How does a small helical protein grip a surface that is both oily and polar? Our target, a YdhG-like domain-containing protein from Microbacteriaceae, mixes aromatic rings with charged side chains and exposed loop backbone. Covering a ring can pay, but burying a polar group costs energy unless the binder replaces the water it displaces.

Here is the target: MTEIDDYIAAAPEATRERLTAVREVLLRCIPNGTEAFRYGMPAVMIDARHGLHYAHWKQHLALYPIYRGDETFEATVGPFRAKTDSVHFSHAQPLPLDVIELIATALAVRD

And here is our starting 75-residue minibinder: LSRDYREASRDYGLSEEGYKEALDVYKEIKNMGQKEKEKVVKKYVKKNMPKAKQEESMKEAMTLFDMIVDELLDQ

Predicted structure:
């Protein structure tokens, strides 16, 4: 969708690749999800209120919201948790696509 | 870099004053347990969201708060 394309294009060049990678993982892992632009950032929604938003900031990418999962999920995701229900992925580190895949897959099977 | 609070507040449906208050709330909650954080953040959202949007916004209160604070800290 054009708003998401414009958002990614406006990011710094290195960040565009990271945003594109996040977008591709979310769409693959949430096959019935619908892309949206909400709260000034791209999202993949599974219904009117439930989805996964992603944004770039100066120091990190962020995903919102990251619901609580089981102990294994929290052991993997917990090091990236921030504030109340978000995760941050520092631009100073490789983007952990396996963690993002876990997050997206957990959302896709949520009842 | 970007200091257009009017544009940012429109994205979240808040007044400029309500948007800026989020940093004070974040400083208050940083060392709280999760249940206490949620209570304080929901109070902030209820105070600062228009009545027409409050039922909807309360369902996403934690998400909205985290987005707002990320943006404010990025300023």
């Amino acid at each position: 969708m054009t708003e998401i394309d414009d958002y990614i294009a406006a990011a710094p060049e290195a960040t565009r690749e990271r945003l594109t990678a996040v977008r591709e993982v979310l769409l693959r892992c949430i096959p019935n999800g619908t892309e949206a632009f909400r709260y000034g950032m791209p999202a993949v929604m599974i219904d009117a209120r439930h989805g996964l938003h992603y944004a770039h900031w100066k120091q990190h990418l962020a995903l919102y919201p990251i619901y609580r999962g089981d102990e294994t999920f929290e052991a993997t995701v917990g090091p990236f948790r921030a504030k109340t229900d978000s995760v941050h992925f520092s631009h100073a580190q490789p983007l952990p696509l396996d963690v993002i895949e876990l997050i997206a897959t957990a959302l896709a099977v949520r009842d | 870099l970007s200091r257009d609070y009017r544009e940012a507040s429109r994205d979240y449906g808040l007044s400029e004053e309500g948007y800026k208050e989020a940093l004070d709330v974040y400083k208050e909650i940083k060392n709280m347990g999760q249940k206490e954080k949620e209570k304080v953040v929901k109070k902030y959202v209820k105070k600062n969201m228009p009545k027409a949007k409050q039922e909807e916004s309360m369902k996403e209160a934690m998400t909205l708060f985290d987005m707002i604070v990320d943006e404010l800290l990025d300023q």

Every structure and binding effect here is computed, not measured. Each mutant is built from, and compared with, the best design so far, which we call the reference.

## V41Q and M67G

Binder Val41, in helix 3, grazes target Thr84, while Met67, in helix 4, lies against target Tyr39, Met41, His53 and Tyr64. The calculation strongly disfavors this mutant and finds no reliable pose. Glycine probably leaves a hollow and loosens the helix, though either change could contribute.

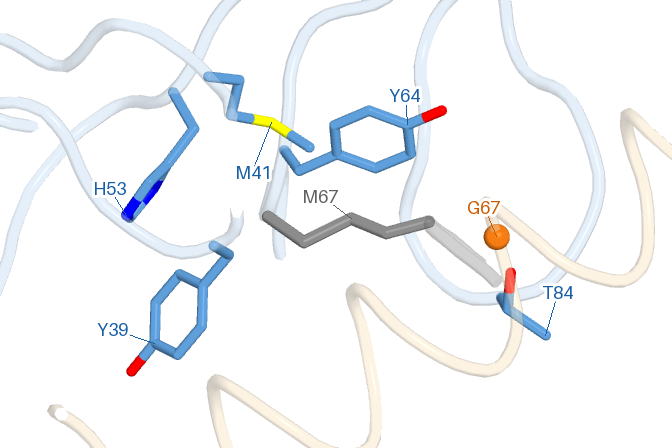
M67G, old side chain gray and new orange, with target Tyr39, Met41, His53 and Tyr64 in blue. In every panel, a dashed line is a polar contact in that particular model; only those that persist from model to model count as bonds in the text.

## I29R and D66I

Ile29, in binder helix 2, brushes target Thr84. Asp66, in helix 4, hydrogen-bonds to the target's Thr84–Ser86 loop through both backbone and hydroxyls. The pair is heavily disfavored, leaving the binder's placement uncertain. Isoleucine's inability to make those bonds is a likely cause.

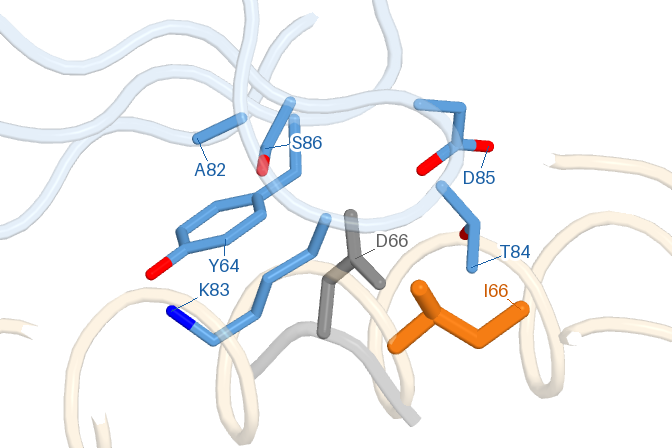
D66I, laid onto the reference pose beside target Thr84, Asp85 and Ser86.

## L1R and D74G

The binder's terminal Leu1 touches target Lys58. Asp74, in helix 4, rests against target Trp57 and Lys58, hydrogen-bonding to the latter. These changes are strongly disfavored, and no convincing complex emerges. Glycine may fray the helix end, and arginine may repel the lysine.

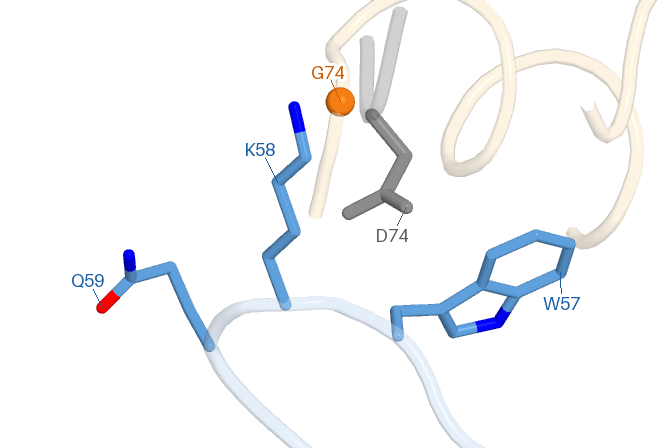
D74G, overlaid on the reference pose near target Trp57 and Lys58.

## M62Q and D70Q

In helix 4, Met62 contacts target Thr84 and Asp85. Binder Asp70 touches the target's Trp57, hydrogen-bonds to its Tyr64 and His88, and forms a salt bridge with its Lys83. The calculation sharply disfavors the mutant and cannot place it confidently. Neutral glutamine would forfeit the salt bridge, which may be part of the cost.

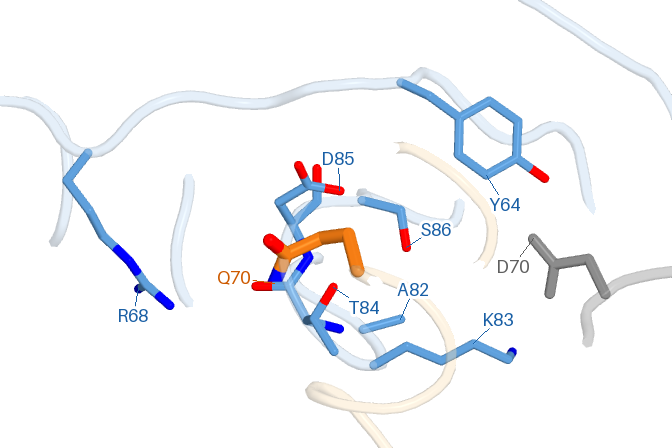
D70Q, laid onto the reference pose near target Tyr64 and Lys83.

## L64M and D66N

Leu64, in helix 4, leans on target Tyr39, and binder Asp66 holds the target's Thr84 loop. This pair is strongly disfavored, with no dependable pose. Asparagine keeps aspartate's size, hinting that the loop wants a carboxylate, though the methionine could share the blame.

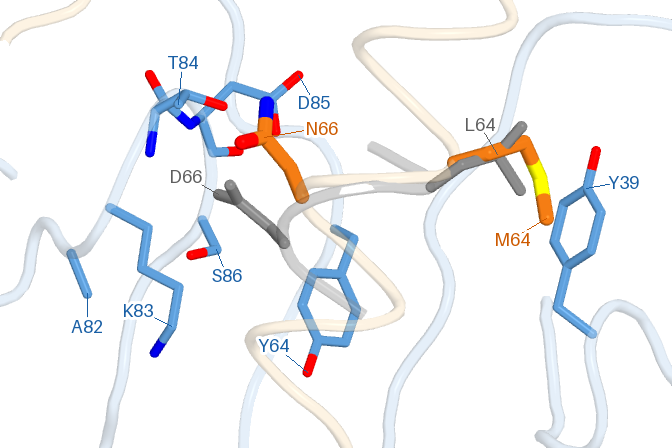
D66N and L64M, overlaid on the reference pose beside target Tyr39 and Thr84–Ser86.

## K42E and E71Y

Lys42, in helix 3, has no lasting target contact, while Glu71, in helix 4, lies against target Trp57. The calculation favors this mutant, and it becomes the reference.

Tyr71 keeps the tryptophan contact. Binder Thr63 now meets target Tyr64, while binder Asp11 and Tyr12 leave target Tyr39, and binder Met62 loses its hydrogen bond to target Thr84. Aromatic packing or altered charge might help, but we cannot credit either change alone.

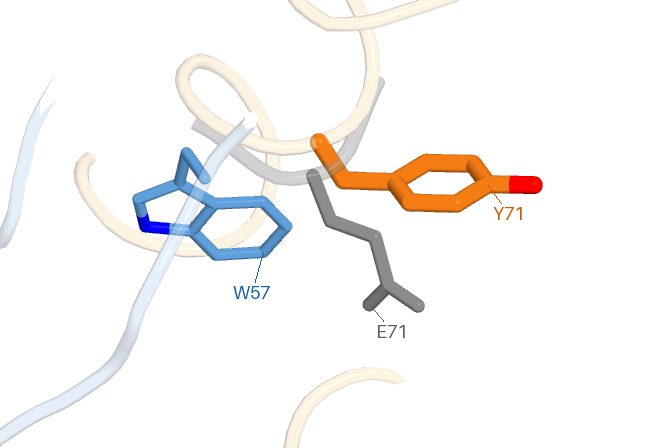
E71Y beside target Trp57.

## D66E and M67Y

We return to binder Asp66, at the target's Thr84 loop, and its neighbor Met67, on the mostly aromatic patch. Enlarging both is heavily disfavored. Glu66 keeps most hydrogen bonds but loses the backbone of target Ser86, and Tyr67 misses target His53. Both spots seem sensitive to shape, although their effects are entangled here.

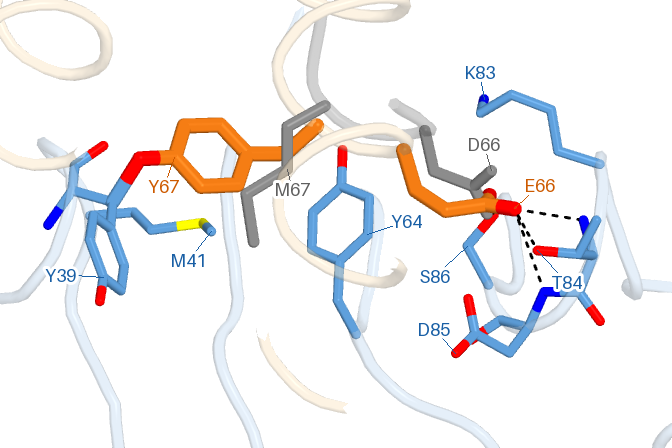
D66E and M67Y with target Tyr39, Met41, Tyr64 and Thr84–Ser86.

## Y5K and D74Q

In this reference, Tyr5 of helix 1 touches target Tyr39 and Trp57, sharing a backbone hydrogen bond with the former. Binder Asp74 still holds target Lys58. The calculation strongly disfavors the changes. Lys5 makes no lasting contact, and Gln74 stays packed but its backbone no longer bonds to Lys58. Either loss could matter.

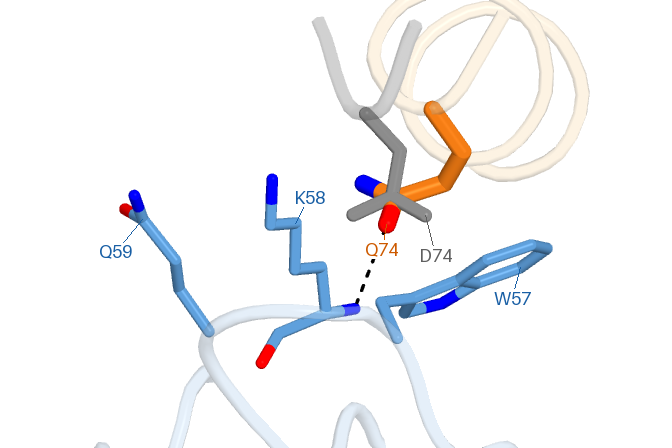
D74Q beside target Trp57, Lys58 and Gln59.

## R3W and D70E

Arg3, in helix 1, shares a backbone hydrogen bond with target Tyr39. Binder Asp70 has its earlier partners, plus target His60. This mutant is disfavored. Trp3 trades that bond for packing against target Tyr39 and Gly40. Glu70 retains the polar network, but binder Asp66 stops packing against target Ser86, so perhaps the longer acid nudges the helix.

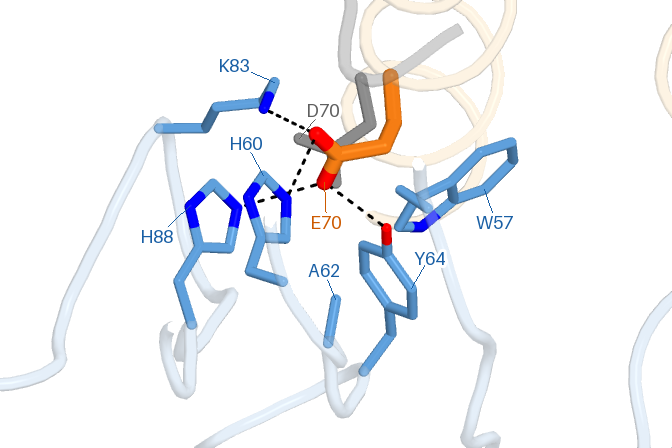
D70E among target Trp57, His60, Tyr64, Lys83 and His88.

## L1K and D70Y

Binder Leu1 has no regular partner in this reference, whereas Asp70 sits within that polar network. The changes are disfavored by a wide margin, and the pose becomes uncertain. A bulky, neutral tyrosine probably cannot satisfy the groups surrounding the carboxylate.

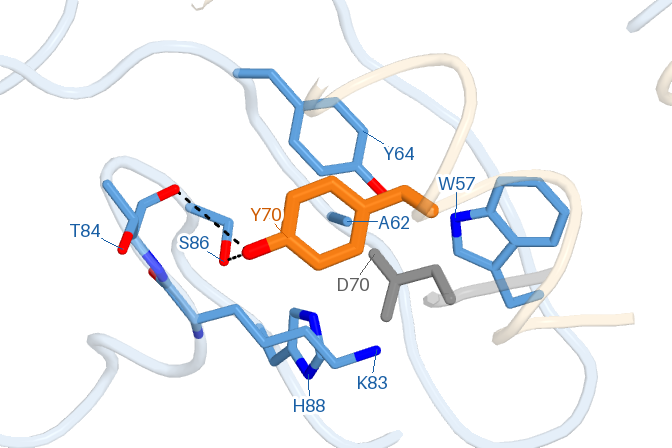
D70Y with target Trp57, Tyr64, Lys83 and His88.

## Y5G and E56K

Binder Tyr5 spans target Tyr39 and Trp57. Glu56, in helix 4, touches target Arg49 and hydrogen-bonds to target His50. The calculation disfavors this pair. Gly5 only grazes Tyr39, and Lys56 is left with a backbone hydrogen bond to Arg49. Lost ring packing and like-charge repulsion are both plausible costs.

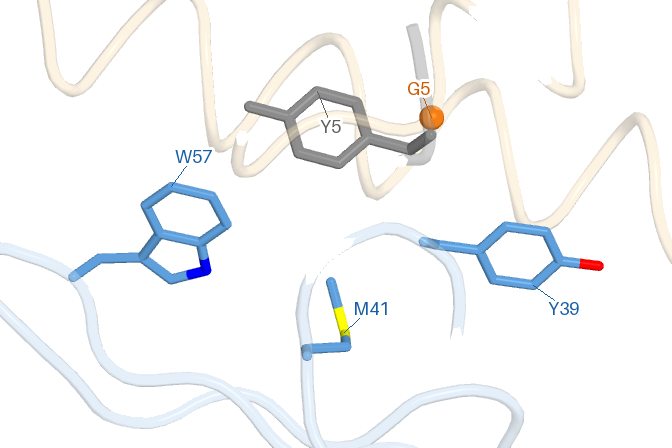
Y5G near target Tyr39, Met41 and Trp57.

## L1F and D70F

Now phenylalanine replaces both the unengaged Leu1 and the hydrogen-bonded Asp70 of the binder. The result is strongly disfavored. The binder adopts a different pose, with Phe70 against target Arg49 and Phe1 skimming target Tyr67. Losing the acid likely removes an anchor for the original arrangement.

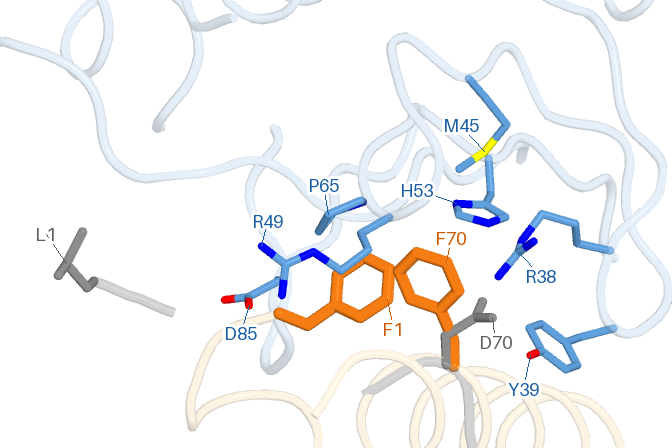
D70F and L1F, with the reference binder laid onto the new pose, near target Arg38, Tyr39 and Arg49.

## D4S and Y5M

In helix 1, Asp4 lightly touches target Tyr39 and Gly40, while Tyr5 lies against target Tyr39 and Trp57. This combination is disfavored by the calculation. Both new residues make only glancing contacts, and the backbone bond at position 5 disappears. Flexible methionine may be a poor stand-in for a flat ring.

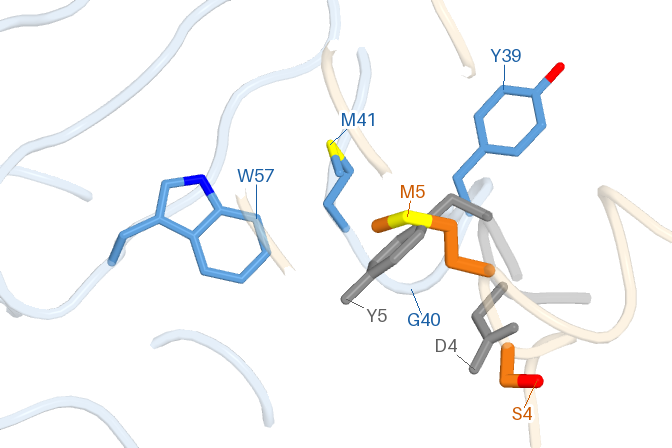
Y5M and D4S beside target Tyr39, Gly40 and Trp57.

## V69E and D74E

In helix 4, Val69 rests against target Lys83, and Asp74 against target Trp57 and Lys58. The calculation heavily disfavors the two glutamates. The pose shifts, and the backbone of Glu74 no longer bonds to Lys58. Helix 1 gains contacts, but binder Tyr26, Gln34 and Lys37 lose interactions with target Lys83 and Thr84. The longer side chains may lever the binder away from that loop.

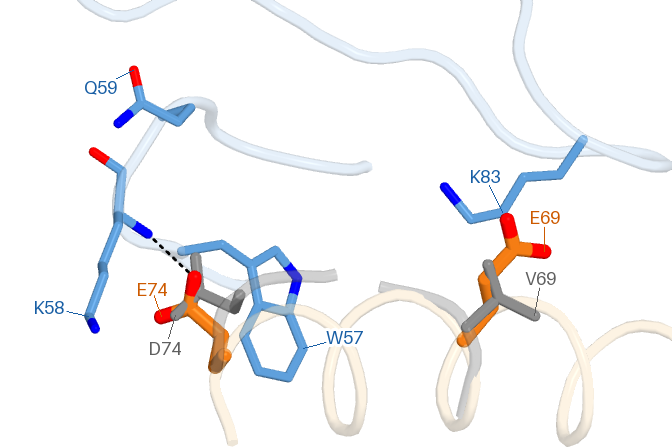
D74E and V69E with target Trp57, Lys58 and Lys83.

## D4L and Y71E

Binder Asp4 skims target Tyr39 and Gly40, and binder Tyr71, which here returns to glutamate, contacts target Trp57. The mutant is favored by the calculation, and both changes enter the reference. Leu4 settles against Tyr39, while Glu71 still meets Trp57. Covering the ring with a hydrophobic side chain is an appealing explanation, but neither change is tested alone.

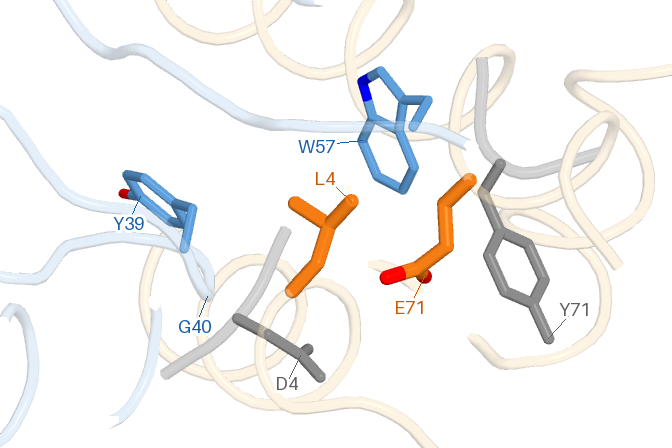
D4L and Y71E with target Tyr39, Gly40 and Trp57.

## K37E and E71D

Lys37, in helix 3, hydrogen-bonds to the backbone of target Lys83, and binder Glu71 lies on target Trp57. The calculation strongly disfavors this mutant. Glu37 loses contact, and Asp71 bonds to target His60, Tyr64 and His88, partners we have seen with binder Asp70. Binder Gln34, Val41 and Asp66 each lose an interaction with target Thr84, suggesting that the binder slips out of alignment.

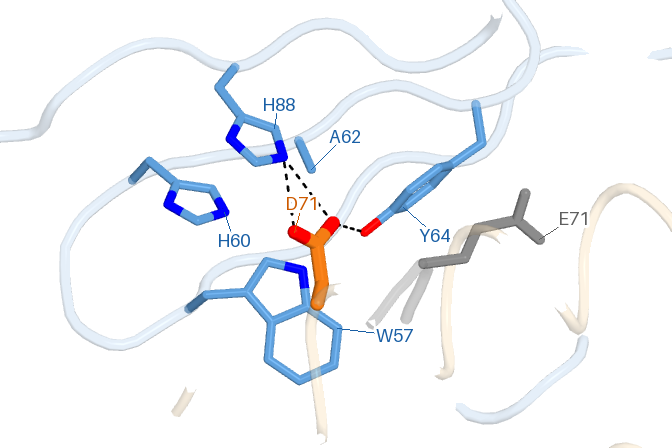
E71D, with the reference binder laid onto the new pose, among target Trp57, His60, Tyr64 and His88.

## What this target asks of a binder

The best design overall is the D4L and Y71E mutant: LSRLYREASRDYGLSEEGYKEALDVYKEIKNMGQKEKEKVVEKYVKKNMPKAKQEESMKEAMTLFDMIVDELLDQ

It differs from the start only by D4L and K42E, and the calculation strongly favors it over that starting point.

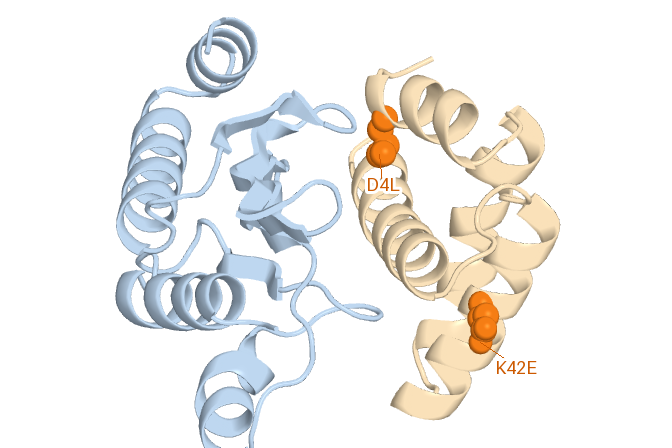
The final complex, target pale blue and binder pale orange, with the changed side chains of D4L and K42E as orange spheres.

The predictions favor an interface carried by helix 4 and its short acids: Asp66 for the target's Thr84–Ser86 loop, Asp70 for its Tyr64, Lys83 and His88, and Asp74 for its Trp57 and Lys58. Every mutant replacing one is disfavored, even with glutamate, so reach appears to matter alongside charge. Because changes come in pairs, these assignments remain inferences.

Around those acids, the predictions favor well-fitted hydrophobic cover: methionine at binder position 67 against target Met41, His53 and Tyr64, and leucines at 4 and 64 against target Tyr39. They also support keeping Tyr5, though its contacts vary between models, and Lys37 as a donor to the target backbone. Position 71 accommodates glutamate or tyrosine, and the contacts do not explain any benefit from Glu42.

The predictions discourage neutralizing or lengthening the key aspartates, putting glycine where a side chain packs, and reversing the charge of a residue that already has a polar partner on the target.